Antibody Fv variants against a Rhizobiaceae DUF1902 protein

The starting design is an antibody Fv set against a DUF1902 domain-containing protein from Rhizobiaceae. Its VH loops lie mainly along a target helix, while VL meets the neighbouring strands.

Target: MKTVSIIVRALWDEDAGVWVASSHDIDGLALGAETVELLEKKALAAITDLIELNGVDSDLPEIPIHFMAEHLAKIPNPAF

Starting design: VH: QVQLVQSGAEVKKPGASVKVSCKAFGYTFTSYYIHWVRQAPGQGLEWVGWIFSLLDDTNYAQKFQGRVTMTRDTSISTAYMELSRLRSDDTAVYYCARFGYGATPGVRAHYWGQGTMVTVSS VL: DIQMTQSPSSVSASVGDRVTIACRASQSISNELNWYQQRPGKAPQLLIYAASNLMSGVPSRFSGSGSGTDFTLTINSLQPEDFATYYCQQELSDSPTFGGGTKLEIK

Folding the sequences together gives this model.
């Protein structure tokens, strides 16, 4: 199946205190960083390296990267 | 083949500025950080800063904030580091480096320029 | 900035010896630690990334371990080509910092 885009998911690992990136669209992507901004830049570089090593099934001159970050936060209930 | 080629050695007086170039070959220049690392004679490695060419984004070590500027010209695949108000303790070899961030050994390659000696003396 | 402290600053050893070099971070860096080897007159070379992963072509006598704040580089059965300076570096933060280095000298 041809690659249309690569989805990178960034999740906060509370125990390790880092953001962790992974993807189902490209094998071998496993990265950590202190901030999502740093993680995204690392991910772009790593994806480029992984494609150069392993290839990608894509005819696109530029491959779209969907970078998605998720963090659960809580606030004190002001009505409590 | 990935290669980083730096400009030649420089001799400067205190108070002057120096601009070192780092020309990249053999890879997609915009997708990577270029780091600058210096090493004073007989001393250890000291990170100066990075530029991320795709976004023209930079980050500098606190020690150099306000004295260093990192730029790039994507049309010629070249990064630059300019250090101003030079002091004698800025005498060092300055390296540019492309750091890789792959998950496996084959893609986690780091490539270093040959280094540029900058000598600051009166 | 995250401070990286290496010890010892130098070590003398003989071919065949086992050498251990320590690196401590001023705060947790998870496993985001690199080890570099630098031979005299040469640029540094990445040896180990993510605390314990050997770069392609690095001999198996090199190993790295640790997480959090305390990390070690171990060289088993030291060879003549291993006499160099070794640096740790953290890559967790935007400001990747190096340790002070450990010079490994032939006894």
């Amino acid at each position: 199946m041809k690659t249309v885009s690569i989805i990178v998911r960034a999740l906060w690992d509370e125990d390790a205190g880092v953001w962790v990136a992974s993807s189902h669209d490209i094998d071998g992507l496993a990265l950590g960083a202190e901030t999502v901004e740093l993680l995204e830049k690392k991910a772009l570089a790593a994806i480029t390296d992984l494609i150069e090593l392993n290839g990608v099934d894509s005819d696109l001159p530029e491959i779209p990267i969907h970078f998605m970050a998720e963090h659960l936060a809580k606030i004190p209930n002001p009505a409590f | 083949q990935v290669q980083l080629v730096q400009s030649g050695a420089e001799v400067k007086k205190p108070g002057a500025s120096v601009k070192v170039s780092c020309k990249a070959f053999g890879y997609t220049f915009t997708s990577y950080y270029i780091h600058w690392v210096r090493q004073a004679p007989g001393q250890g490695l000291e990170w100066v800063g990075w530029i991320f060419s795709l976004l023209d984004d930079t980050n500098y070590a606190q020690k150099f904030q306000g004295r260093v500027t990192m730029t790039r010209d994507t049309s010629i695949s070249t990064a630059y580091m300019e250090l101003s108000r030079l002091r004698s303790d800025d005498t060092a070899v300055y390296y540019c480096a492309r750091f890789g961030y792959g998950a496996t050994p084959g893609v986690r390659a780091h490539y270093w320029g040959q280094g540029t000696m900058v000598t600051v003396s009166s | 900035d995250i401070q990286m402290t290496q010890s010892p600053s130098s070590v003398s050893a003989s071919v065949g010896d086992r050498v251990t070099i320590a690196c401590r971070a001023s705060q947790s860096i998870s496993n985001e630690l690199n080890w570099y080897q630098q031979r005299p007159g040469k640029a540094p070379q990445l040896l180990i990334y993510a605390a314990s992963n050997l770069m392609s072509g690095v001999p198996s006598r090199f190993s790295g371990s640790g997480s959090g704040t305390d990390f070690t580089l171990t060289i088993n059965s030291l060879q003549p080509e291993d006499f160099a300076t070794y640096y740790c570096q953290q890559e967790l933060s935007d400001s990747p910092t190096f340790g002070g280095g450990t010079k490994l000298e032939i006894k």

Numbering runs sequentially along each chain, without an antibody scheme. VH Tyr33, Trp50, Phe52 and Asp57 surround target Lys41, while VH Tyr101, VL Glu32 and VL Glu91 meet target Lys42. Farther along the helix, VH Tyr32, Arg98 and Val107 converge on target Asp49. VL Leu92 forms a backbone-to-backbone hydrogen bond with target Glu34.

All structures and binding changes here are computed, not measured. Each mutant is built on and compared with the reference, the best design so far.

Is VH G106E favourable or unfavourable for binding?

Prediction: Favourable. Glycine at this CDR-H3 position has no steady target contact, and glutamate only grazes target Leu53. So faint a contact explains little, though replacing a flexible glycine may steady the loop. This mutant becomes the reference.

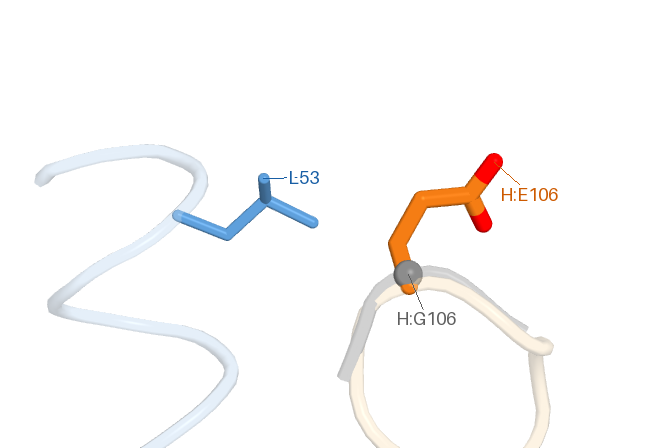
VH G106E beside target Leu53, with the old residue in gray, the new side chain in orange and the target in blue. These views use one predicted model apiece and draw its polar contacts as dashes; the discussion ignores those that don't recur across predictions.

Does binding rise after VH F52L?

Prediction: No, it falls sharply. The CDR-H2 phenylalanine lies against target Lys41 and Leu44. With leucine the complex cannot be modelled reliably, so there are no new contacts to read. The broad ring probably covers this patch better than a smaller, branched side chain can. Phe52 stays.

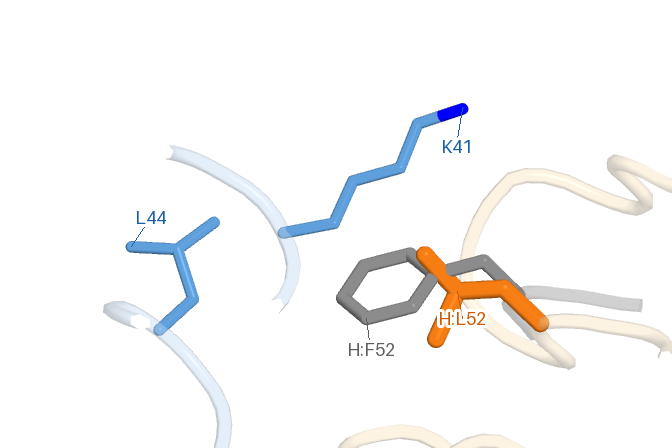
VH F52L with target Lys41 and Leu44.

True or false: with VH V107G, the Fv no longer binds as well as the reference?

Prediction: True, it binds far less well. Val107 in CDR-H3 nestles against target Asp49, Leu50 and Leu53, whereas the glycine mutant finds no trustworthy placement. Removing the side chain plausibly costs both hydrophobic contact and loop stiffness. Valine is retained.

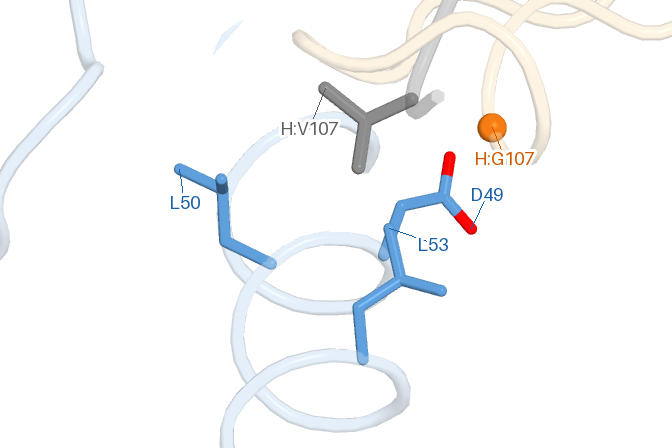
VH V107G with target Asp49, Leu50 and Leu53.

Would VH Y33F tighten or loosen the grip on the target?

Prediction: Tighten it, by a wide margin. Tyrosine at this CDR-H1 position contacts only target Lys41, while phenylalanine also reaches Leu38 and Lys42. Losing the hydroxyl may let the ring settle among the leucine and the hydrocarbon stems of the lysines. The reference now carries VH Y33F/G106E.

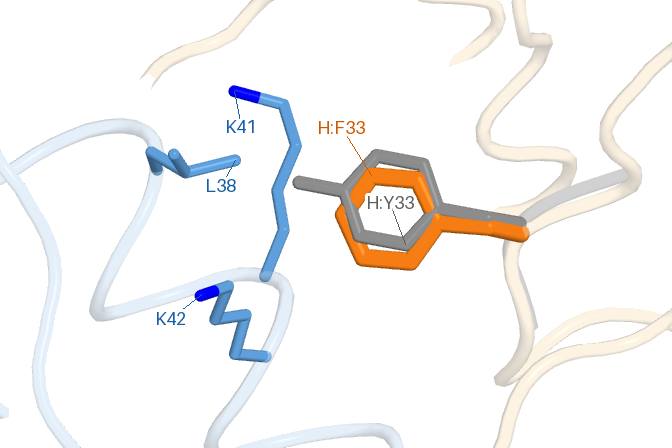
VH Y33F with target Leu38, Lys41 and Lys42.

Does VH R98N/Y101D/E106R leave the target bound more firmly than the reference does?

Prediction: No, much less firmly. In CDR-H3, Asn98 loses arginine's salt bridge to target Asp49. Tyr101 rests against target Lys42, but aspartate only skims that residue and its surroundings, and Arg106 makes no steady contact. VH Val107 also loses target Leu50, and new contacts from VH Ala103 and Thr104 do not compensate. The lost bridge and ring are likely causes, but their effects cannot be separated. The reference stands.

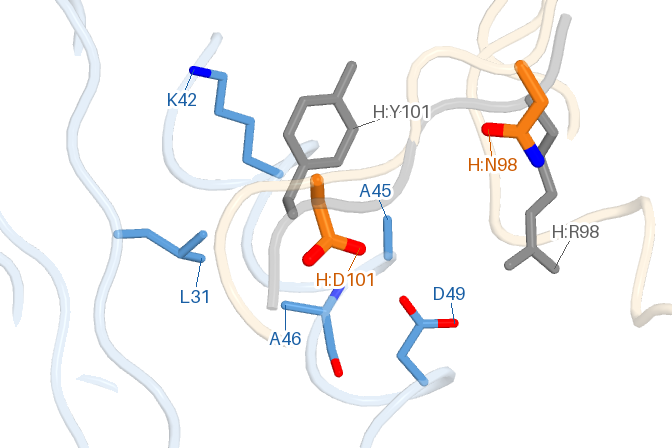
VH R98N/Y101D with target Leu31, Lys42, Ala45, Ala46 and Asp49.

What is your verdict on VL E32Q: a help, a hindrance or neither?

Prediction: Neither, really. Both side chains at this CDR-L1 position sit against target Gly32. The starting salt bridge to target Lys42 is already absent in the reference, which may be why the charge is dispensable. Elsewhere, VH Thr28 loses a hydrogen bond to target Glu52 and VH Val107 loses target Leu53, without evident cost. Glu32 stays.

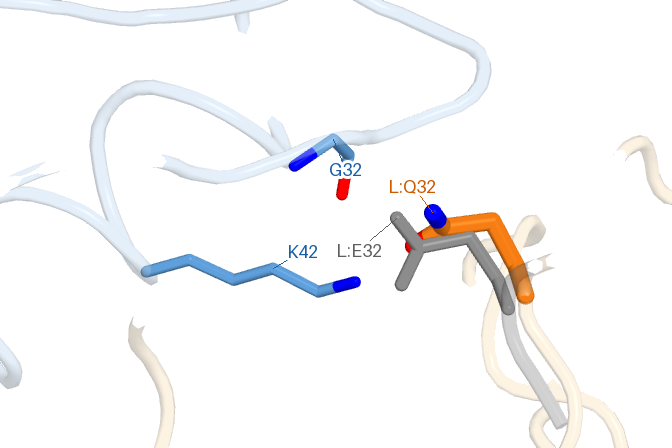
VL E32Q with target Gly32 and Lys42.

Is VH Y32F favourable or unfavourable for binding?

Prediction: Neither; it looks neutral. The CDR-H1 ring still covers target Ala45, Thr48 and Asp49, but its hydrogen bond to Asp49 goes, while VH Ala103 picks up target Gly28. The ring seems to matter more than its hydroxyl. The mutation is not carried forward.

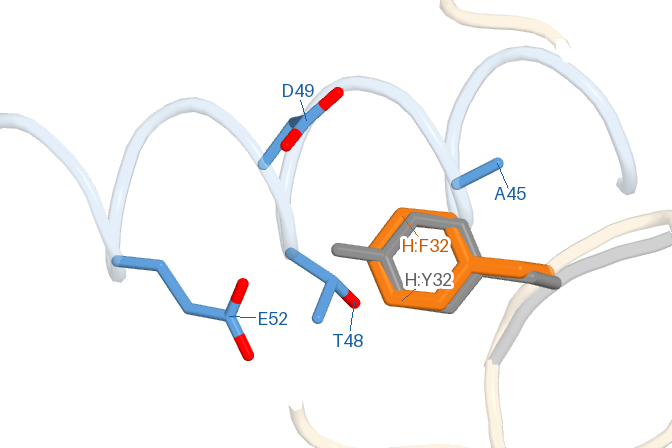
VH Y32F with target Ala45, Thr48, Asp49 and Glu52.

Does binding rise after VH F52L, now that VH Phe33 is present?

Prediction: No, it falls. Leucine keeps target Lys41 but misses Leu44. VH Phe33 also loses target Leu38, and VH Asp57 no longer lies against Lys41. VH Leu54 reaches Leu44 instead, apparently a poor substitute for the ring. The penalty is smaller than before, but the reference keeps Phe52.

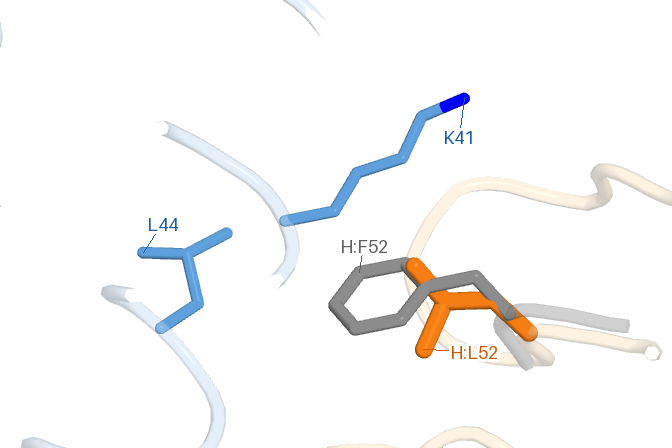
VH F52L beside target Lys41 and Leu44.

True or false: with VH F33Y/E106F and VL E91D, the Fv binds less well than the reference?

Prediction: True, and by a long way. Restoring VH Tyr33 loses the ring's contact with target Lys42. VH Phe106 takes over target Leu53 from VH Val107, while VL Asp91 preserves a backbone hydrogen bond to Lys42. The earlier Y33F result makes the returning hydroxyl the main suspect, though the other mutations may contribute. None is kept.

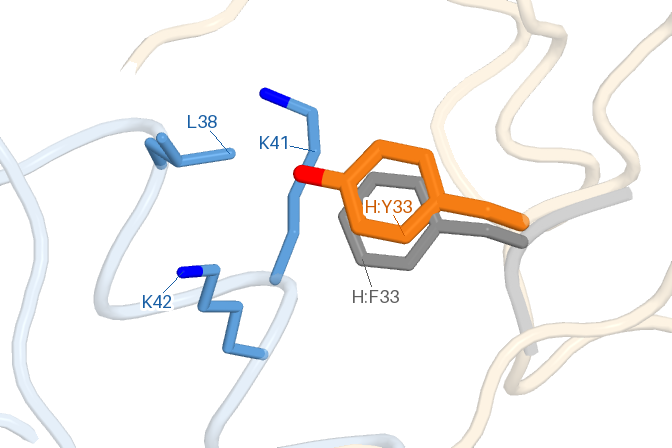
VH F33Y with target Leu38, Lys41 and Lys42.

Would VL S30L tighten or loosen the grip?

Prediction: Loosen it. The CDR-L1 serine only brushes target Ala16 and Val18. Leucine makes fuller contact with both, but VL Glu32 loses target Gly32. The extra bulk may shift the loop, so that a local gain costs more nearby. Serine stays.

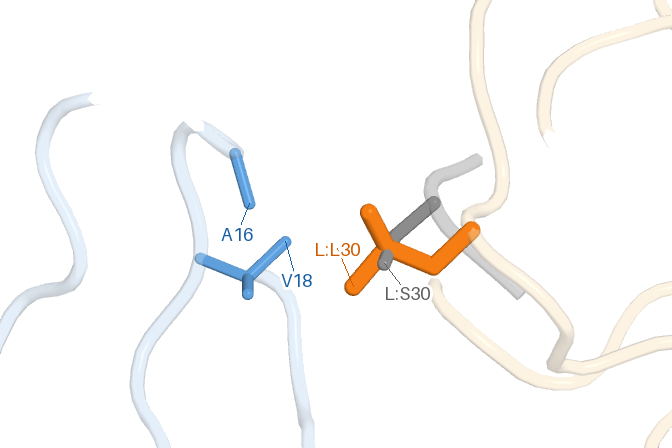
VL S30L with target Ala16 and Val18.

In your view, does VL E91D alone leave the target bound more firmly?

Prediction: No, about as firmly. Either acid at this CDR-L3 position keeps the backbone hydrogen bond to target Lys42, an interaction that seems insensitive to side-chain length. This mutation is therefore an unlikely cause of the drop it shared with VH F33Y/E106F. The reference is unchanged.

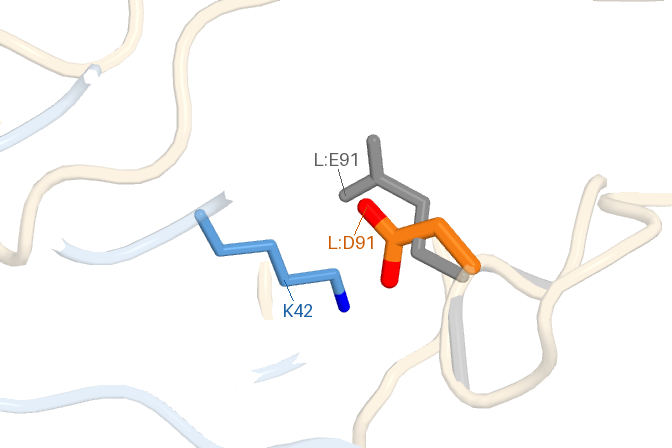
VL E91D with target Lys42.

Is VH F33W/W50M/E106V a help, a hindrance or neither?

Prediction: A major hindrance. Trp33 keeps target Lys41 but loses Leu38 and Lys42. Met50 in CDR-H2 gives up tryptophan's contact with Lys41 and scarcely reaches Leu38, which VL Asp94 now meets. VH Val106 replaces Val107 against target Leu53. Disrupting the aromatic cluster around Lys41 is a plausible cause, although no single mutation can be blamed. All are dropped.

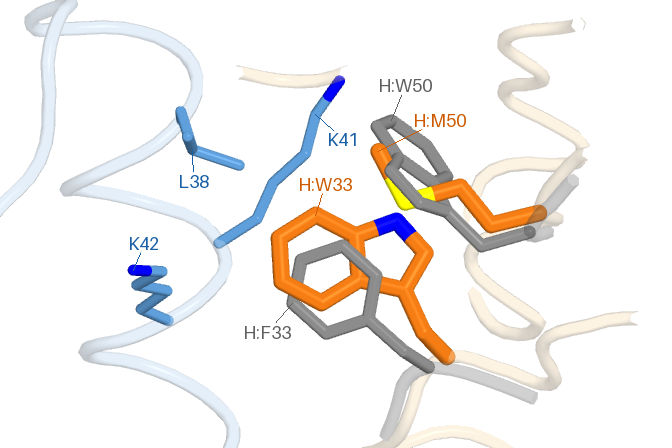
VH F33W/W50M with target Leu38, Lys41 and Lys42.

Is VH S31W/Y32F together with VL E91Q favourable or unfavourable?

Prediction: Unfavourable. VH Trp31 still touches target Thr48 but lacks serine's hydrogen bond to it, and VH Phe32 lacks the one to target Asp49. VL Gln91 keeps its backbone bond to target Lys42, while VH Val107 loses target Leu53. Since Y32F alone looks neutral, suspicion falls on the bulky tryptophan or the combined loss of hydrogen bonds, without excluding E91Q. The reference stands.

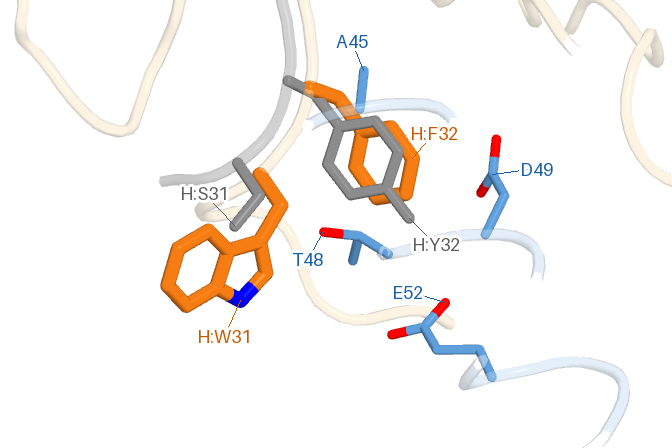
VH S31W/Y32F with target Ala45, Thr48, Asp49 and Glu52.

Does binding rise after VH L55V with VL Q27Y/S93T?

Prediction: No, it stays about flat. VH Val55 loses leucine's faint touch on target Lys41. VL Tyr27, like glutamine, only skims target Glu34, and VL Thr93 trades light contacts with target Glu34 and Leu38 for a fuller one with Glu34. These peripheral changes may be unimportant or may cancel out. None is carried forward.

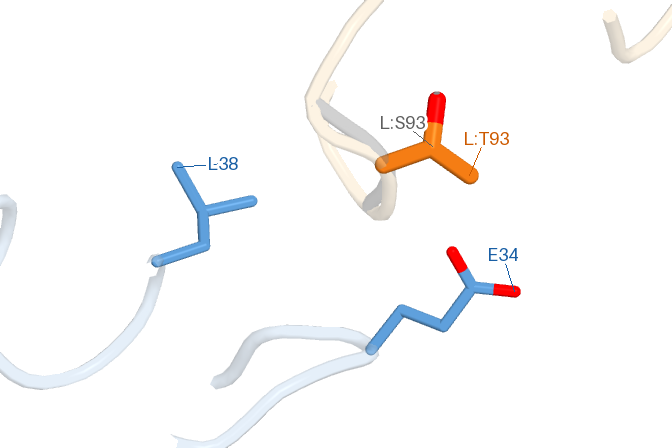
VL S93T with target Glu34 and Leu38.

True or false: with VH Y32H/S53I/L55Y, the Fv no longer binds as well as the reference?

Prediction: False; it binds better now. His32 preserves tyrosine's contacts, including the hydrogen bond to target Asp49. Position 53 has no steady target contact before or after. Where Leu55 only grazes target Lys41, Tyr55 lies across Glu40, Lys41 and Leu44 and hydrogen-bonds to Glu40. Elsewhere, VH Ser31 gains a backbone hydrogen bond with target Ala45, VH Thr28 meets target Thr48, and VH Glu106 replaces Val107 against target Leu53. Tyr55 offers the most visible explanation, but it is not tested alone. All three mutations enter the reference.

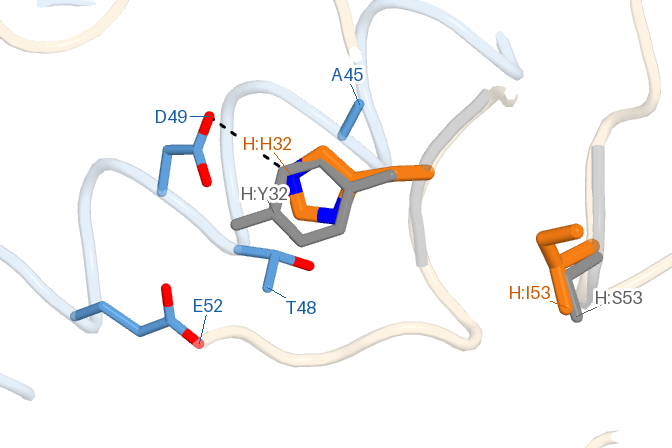
VH Y32H/S53I with target Ala45, Thr48, Asp49 and Glu52.

This mutant is the best overall and is predicted to bind far better than the start. It carries VH Y32H/Y33F/S53I/L55Y/G106E with VL unchanged, and its interface is modelled with confidence.

Final design: VH: QVQLVQSGAEVKKPGASVKVSCKAFGYTFTSHFIHWVRQAPGQGLEWVGWIFILYDDTNYAQKFQGRVTMTRDTSISTAYMELSRLRSDDTAVYYCARFGYGATPEVRAHYWGQGTMVTVSS VL: DIQMTQSPSSVSASVGDRVTIACRASQSISNELNWYQQRPGKAPQLLIYAASNLMSGVPSRFSGSGSGTDFTLTINSLQPEDFATYYCQQELSDSPTFGGGTKLEIK

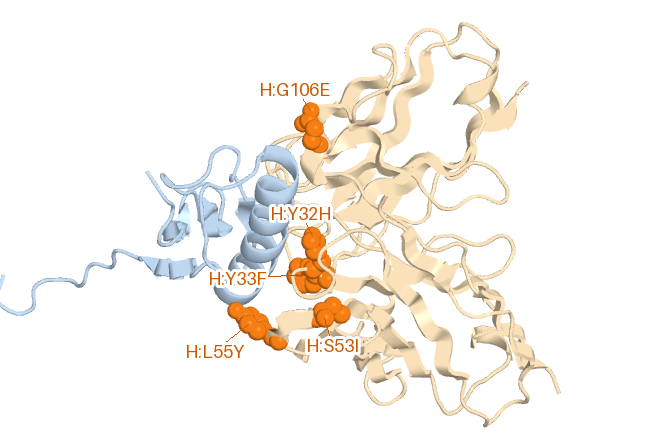
The final complex, with the target in pale blue, the Fv in pale orange and side chains that differ from the start as orange spheres.

The predictions favour a binder that wraps the target helix from Leu38 to Leu44 in well-fitted aromatic rings. The clearest preferences are phenylalanine over tyrosine at VH 33 and phenylalanine over leucine at VH 52. VH Trp50 and Tyr55 complete the cluster, though their support comes from combined mutations, and VH Asp57 pairs with the charge of target Lys41.

Around target Asp49, the favoured design has a small hydrophobic side chain at VH 107, a salt bridge from VH Arg98 and a ring at VH 32, where tyrosine, phenylalanine and histidine all appear acceptable. It keeps VH Ser31 beside target Thr48 and VH Tyr101 against target Lys42, with glutamate preferred to glycine at VH 106. VL contributes backbone hydrogen bonds through positions 91 and 92, and tolerates conservative changes at 32 and 91.

The predictions argue against glycine at VH 107, leucine at VL 30, and combinations that dismantle the aromatic cluster or remove VH Arg98 and Tyr101 together. An added contact is best judged alongside what its neighbours lose.